Biochemist: The target is a barstar (barnase inhibitor) domain-containing protein from Pasteurellaceae.

Target: MEVIIDCSLLLDEEDFYTQLMKQVDFGEFFGRNLDAFWDDIGLLYEKKIIFLNYGSLPNDMILFVNKIINLINESNAEHKGIDKRYLISIEILF

Starting nanobody binder, numbered sequentially: QVQLVESGGGLVQPGRSLRLSCAASGYEADLFTNAWYRQAPGKQRELVASISLDGSTNYADSVKGRFTISRDNGKNTVYLQMNSLKPEDTAVYYCNVIGFNYWGQGTQVTVSS

Backbone model:
Amino acid sequence: MEVIIDCSLLLDEEDFYTQLMKQVDFGEFFGRNLDAFWDDIGLLYEKKIIFLNYGSLPNDMILFVNKIINLINESNAEHKGIDKRYLISIEILF
Amino acid sequence: QVQLVESGGGLVQPGRSLRLSCAASGYEADLFTNAWYRQAPGKQRELVASISLDGSTNYADSVKGRFTISRDNGKNTVYLQMNSLKPEDTAVYYCNVIGFNYWGQGTQVTVSS
């Protein structure tokens, strides 16, 4: 399954969570913050997250998107050598 | 400790080729999206090429058809094959993982007649 984040539509952090939650069911009470994202990151296992228009991000949104990406990176690192089904793929479209 | 060491840069004439290498240690490159960036004097660092976990590759329009990113998982090394080099490709080239927030020294590529 592919999850598409259109970076050209990210004006703030809330826009990221809005796009994500349209495509993956995090439930009604998802906290829409980095801690909640990390707690529920397993909902993204075996998925591919595509960051469309990555080059259009303003500086503050680059920092936020990189924090999201680094949580995904940390999740993948924790499953090193265990099971490929727990890996989350990231693709960057310029 | 994570380390990224870029090499393979040099001074070449237009139309020639170079192959850049990025030796990674302290992490397994095939778990992440690896990328090459470049920074020309007085300009912002820009993303040039990426290779994702599943092997999918993406390129900036300015290098499509001329540059090829690849990865050798056995050597934990990422490459950038640069063909048909132009003066506009002159820059310091950096490798990194998308999302990592530190940078190595890079490797200088100079394309000049």

All structures and binding changes here are computed predictions, unconfirmed by measurement.

Evaluate the effect of L53M on the binder's affinity.

Structural biologist: Binder L53 rests against target L87 and S89. No discernible effect on affinity is predicted, so the starting design remains the running best. Methionine keeps the L87 contact and may be a passable hydrophobic substitute.

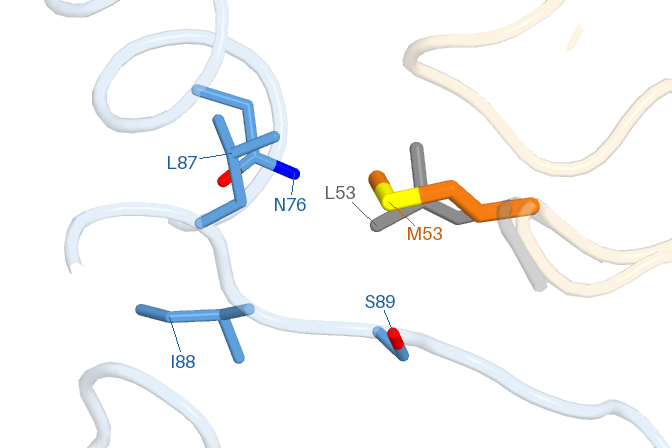
L53M near target L87 and S89, with the old side chain gray, the new one orange and target residues blue. In every panel, a dashed line is a polar contact in that particular model; the text counts only contacts that most of the models share.

Biochemist: Suppose someone swaps in L31N/F32N. Is that an upgrade?

Structural biologist: Binder L31 touches target K80 and L87 and makes a backbone hydrogen bond to N76, while binder F32 lies against target N73. No, it is a large predicted downgrade. No reliable pose emerges, possibly because these CDR1 positions need nonpolar surface.

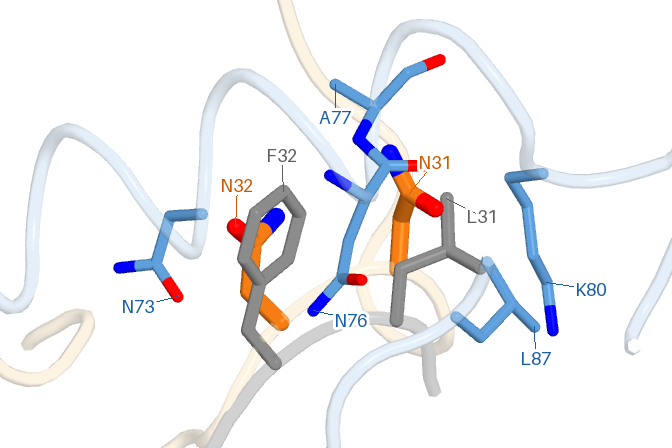
L31N/F32N near target N73, N76, K80 and L87.

Biochemist: Quick check on L31V/D54Y: gain, loss, or wash?

Structural biologist: Binder L31 has those same contacts, and binder D54 forms a salt bridge with target K48. A predicted gain, making this the running best. Valine keeps leucine's contacts and also leans on target N76, while tyrosine trades the salt bridge for packing against target S89. That packing may help, but neither mutation is isolated.

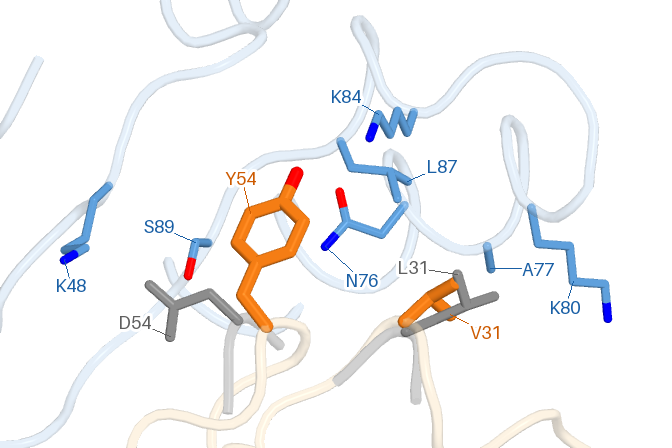
L31V/D54Y near target K48, N76, K80 and S89.

Biochemist: Evaluate the effect of G99L.

Structural biologist: Binder G99, in CDR3, makes a backbone hydrogen bond to target N70. Predicted affinity decreases sharply. The binder cannot be placed with confidence, suggesting that this spot needs glycine's small size or flexibility.

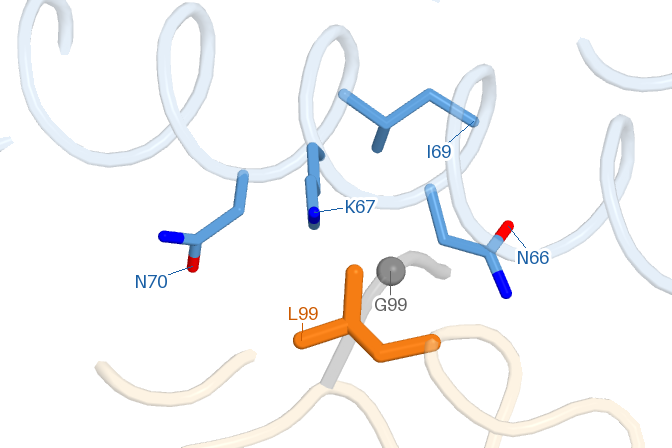
G99L near target N66, I69 and N70.

Biochemist: Would S50T be an upgrade?

Structural biologist: Binder S50, in CDR2, only grazes target I92 and F94. Yes, a predicted upgrade, and it joins the running best. Threonine packs against target I92, its extra methyl probably filling a small hydrophobic gap.

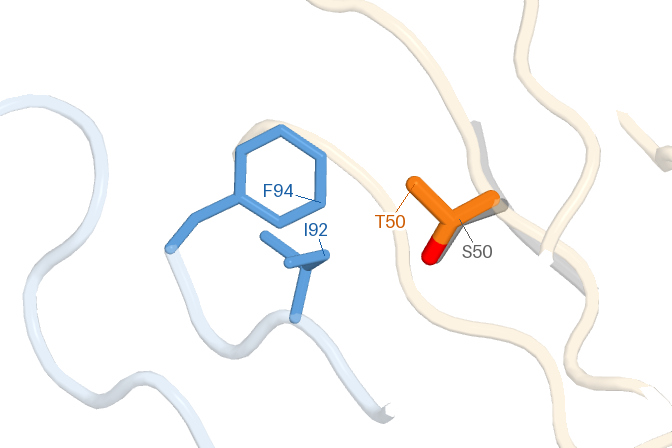
S50T near target I92 and F94.

Biochemist: S56L/I98K: gain, loss, or wash?

Structural biologist: Binder S56 hydrogen-bonds to target E91. Binder I98 sits against target I69 and I92, with a backbone hydrogen bond to N73. A large predicted loss, with no dependable pose. Putting a charge between isoleucines is a plausible cause, though losing serine's bond could also matter.

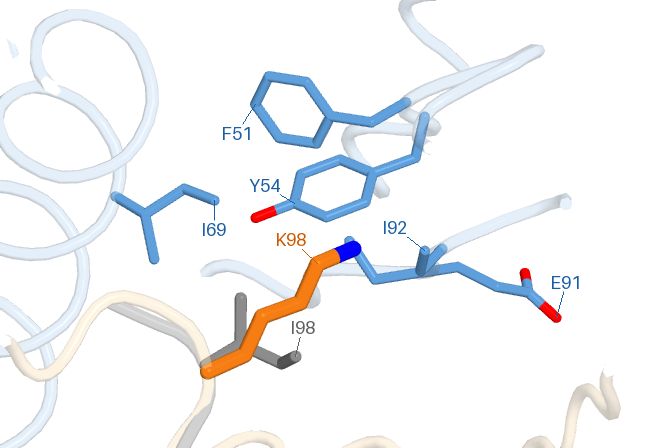
I98K, overlaid on the earlier design's pose, near target I69 and I92.

Biochemist: Evaluate the effect of V31L/F100W.

Structural biologist: Binder V31 now touches target N76 and K80, with a backbone bond to N76, and binder F100 skims target N70 and N73. Predicted affinity increases, and both mutations enter the running best. The restored leucine reaches target L87, as binder L53 now does, while tryptophan stays peripheral. Better packing around L87 may be responsible, but the two contributions cannot be separated.

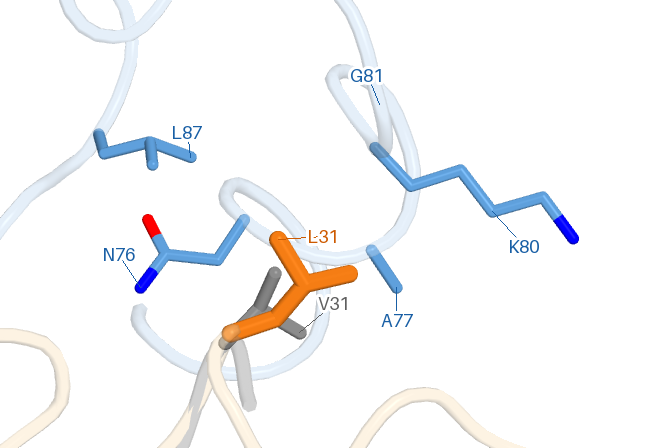
V31L near target N76, K80 and L87.

Biochemist: Suppose someone swaps in L53F. An upgrade?

Structural biologist: Binder L53 contacts target L87 and S89. No, a steep predicted downgrade. Phenylalanine touches the same residues, so the contacts do not explain it.

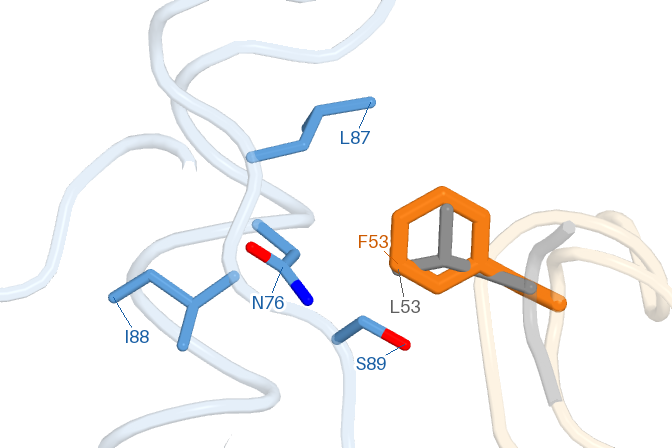
L53F near target L87 and S89.

Biochemist: Quick check on L31G: gain, loss, or wash?

Structural biologist: Binder L31 lies against target K80 and L87, with its backbone bond to N76. A predicted loss. Glycine only brushes target N76 and K80, and a salt bridge gained between binder D30 and target K80 apparently cannot replace leucine's contacts.

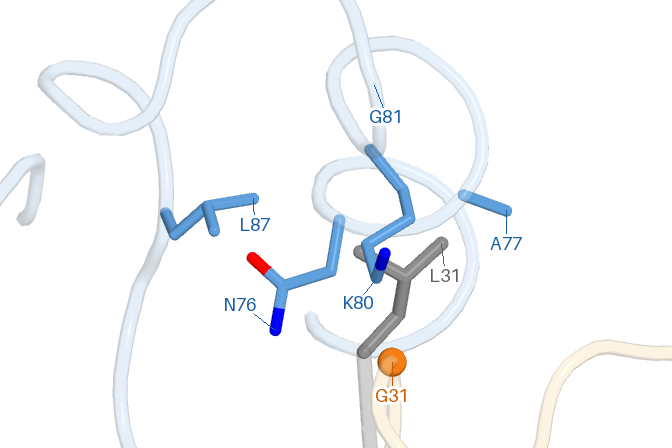
L31G near target N76, K80 and L87.

Biochemist: Evaluate the effect of T33V.

Structural biologist: Binder T33, in CDR1, hydrogen-bonds to the backbone of target I90, in a strand. Predicted affinity decreases greatly. Valine packs against I90 without that bond, and binder L31 and L53 also lose contacts. Since valine is nearly threonine's shape, the missing hydroxyl is the likely cause.

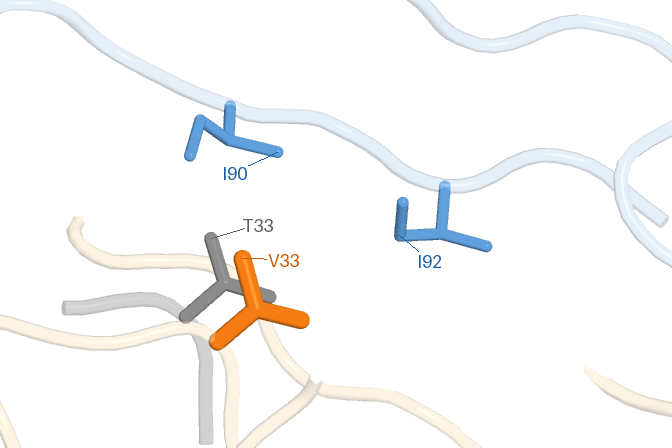
T33V near target I90 and I92.

Biochemist: Would F32N/Y54H be an upgrade?

Structural biologist: Binder F32 leans on target N73, and binder Y54 on target S89. No, a major predicted downgrade. Both replacements hardly reach those partners, and binder L53 loses target L87. The smaller, more polar side chains probably cover this surface poorly, though either could dominate.

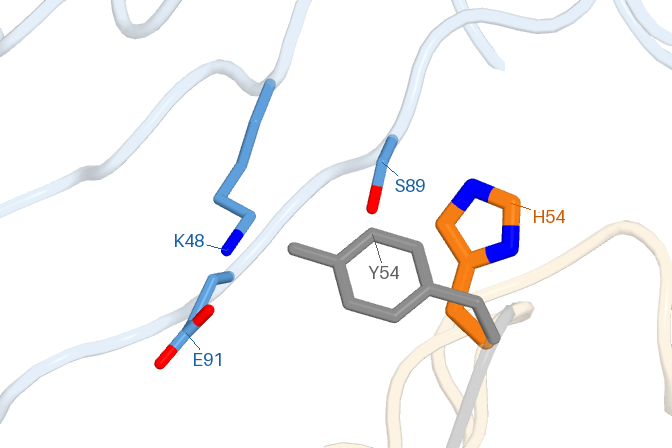
Y54H near target K48, S89 and E91.

Biochemist: Y54A/G99F: gain, loss, or wash?

Structural biologist: Binder Y54 touches target S89, and binder G99 has its backbone bond to target N70. A heavy predicted loss. Alanine makes no lasting contact. Phenylalanine meets target Y54, N66 and I69, but the bonds to target N70 and N76 disappear. Its bulk may shift the binder, compounding the loss of tyrosine.

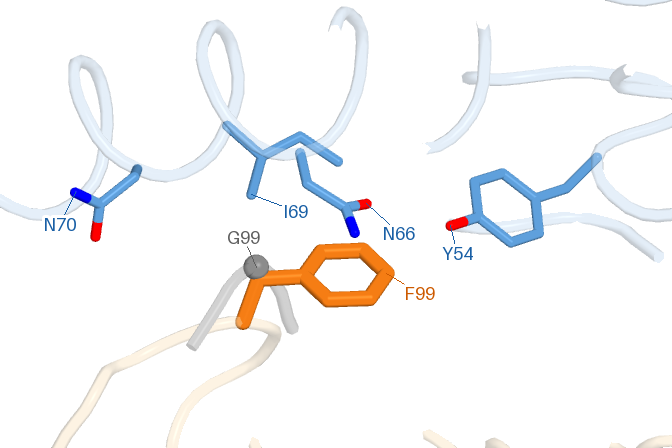
G99F near target Y54, N66, I69 and N70.

Biochemist: Evaluate the effect of Y54F/Y59I.

Structural biologist: Binder Y54 rests on target S89, while binder Y59, also in CDR2, grazes target F94. Predicted affinity decreases. The replacements make much the same contacts, which leaves the drop unexplained.

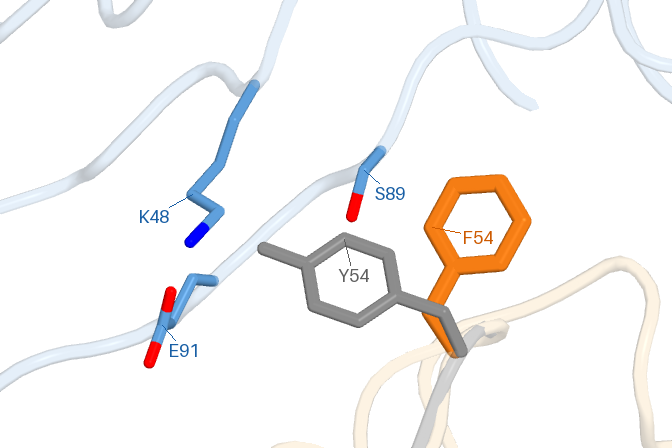
Y54F near target K48, S89 and E91.

Biochemist: Suppose someone swaps in T33V/N58V. An upgrade?

Structural biologist: Binder T33 and N58 hydrogen-bond to the backbone of target I90 and I92 respectively, and N58 also lies against target I92 and F94. No, a large predicted downgrade, with no trustworthy pose. Valine side chains cannot make those bonds, but T33V is damaging alone, so the role of N58V is uncertain.

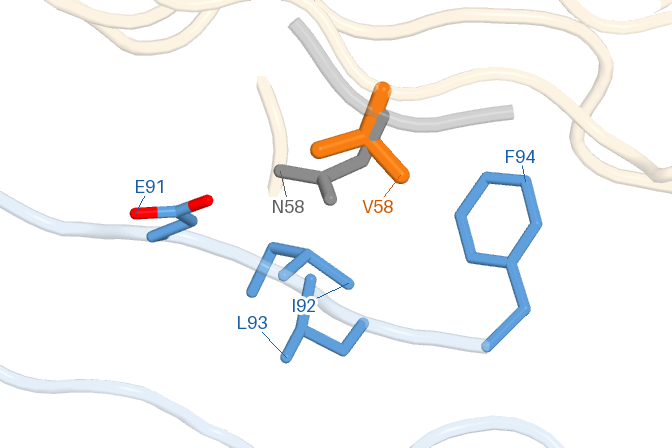
N58V near target E91, I92 and F94.

Biochemist: T50W: gain, loss, or wash?

Structural biologist: Binder T50 sits against target I92. A large predicted loss. No convincing complex emerges, probably because tryptophan overfills a space that suits threonine.

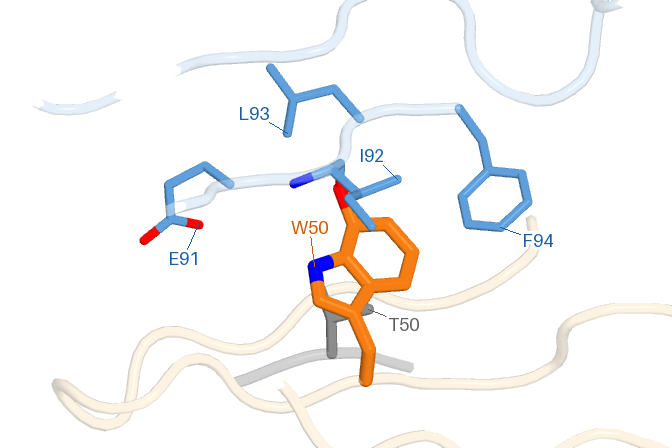
T50W near target I92 and F94.

Biochemist: Evaluate the effect of T33N/L53F.

Structural biologist: Binder T33 bonds to the backbone of target I90, and binder L53 touches target L87 and S89. Predicted affinity decreases sharply, and the pose is unresolved. Asparagine may have unsuitable geometry for threonine's bond, but L53F alone is already costly.

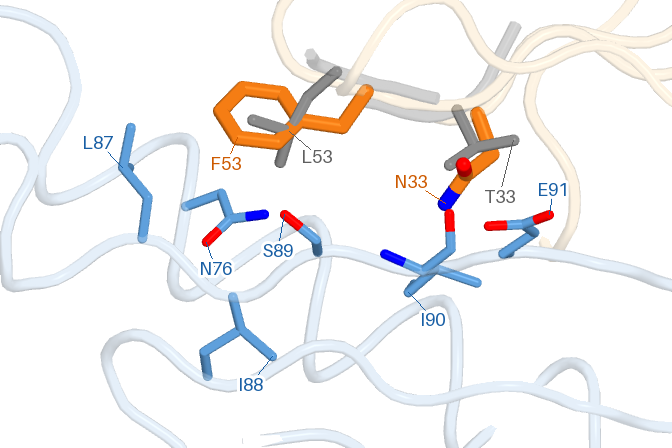
T33N/L53F near target L87, S89 and I90.

Biochemist: Which design is best overall?

Structural biologist: The one carrying S50T/D54Y/F100W, with leucine restored at 31. It is predicted to bind far better than the start.

Its sequence: QVQLVESGGGLVQPGRSLRLSCAASGYEADLFTNAWYRQAPGKQRELVATISLYGSTNYADSVKGRFTISRDNGKNTVYLQMNSLKPEDTAVYYCNVIGWNYWGQGTQVTVSS

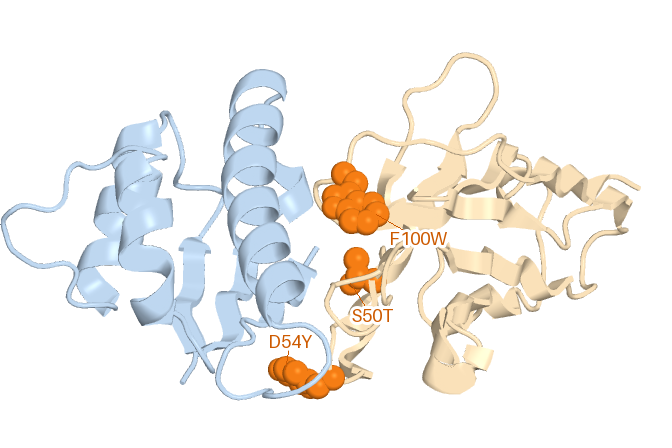
The final complex, with the target pale blue, the binder pale orange and side chains differing from the start as orange spheres.

Biochemist: What does this target want from a binder?

Structural biologist: Along the target strand from S89 to L93, the predictions favor hydrogen bonding combined with snug packing. Binder T33 has the clearest case, bonding to the backbone of target I90. Binder S56 and N58 add bonds, though neither is varied alone. Against target I92, binder position 50 does best with a small, branched threonine.

Around target K80, L87 and S89, they favor aliphatic side chains: leucine at binder 31, and leucine or methionine at 53. The best design also has aromatics at binder 32, 54 and 100, although that evidence comes only from paired mutations. Against the target helix bearing I69, N70 and N73, they favor glycine at binder 99 and, less certainly, a hydrophobic residue at 98.

They argue against bulky replacements at binder 50, 53 or 99, stripping the side chain from 31, removing the hydroxyl at 33, and probably a charge at 98.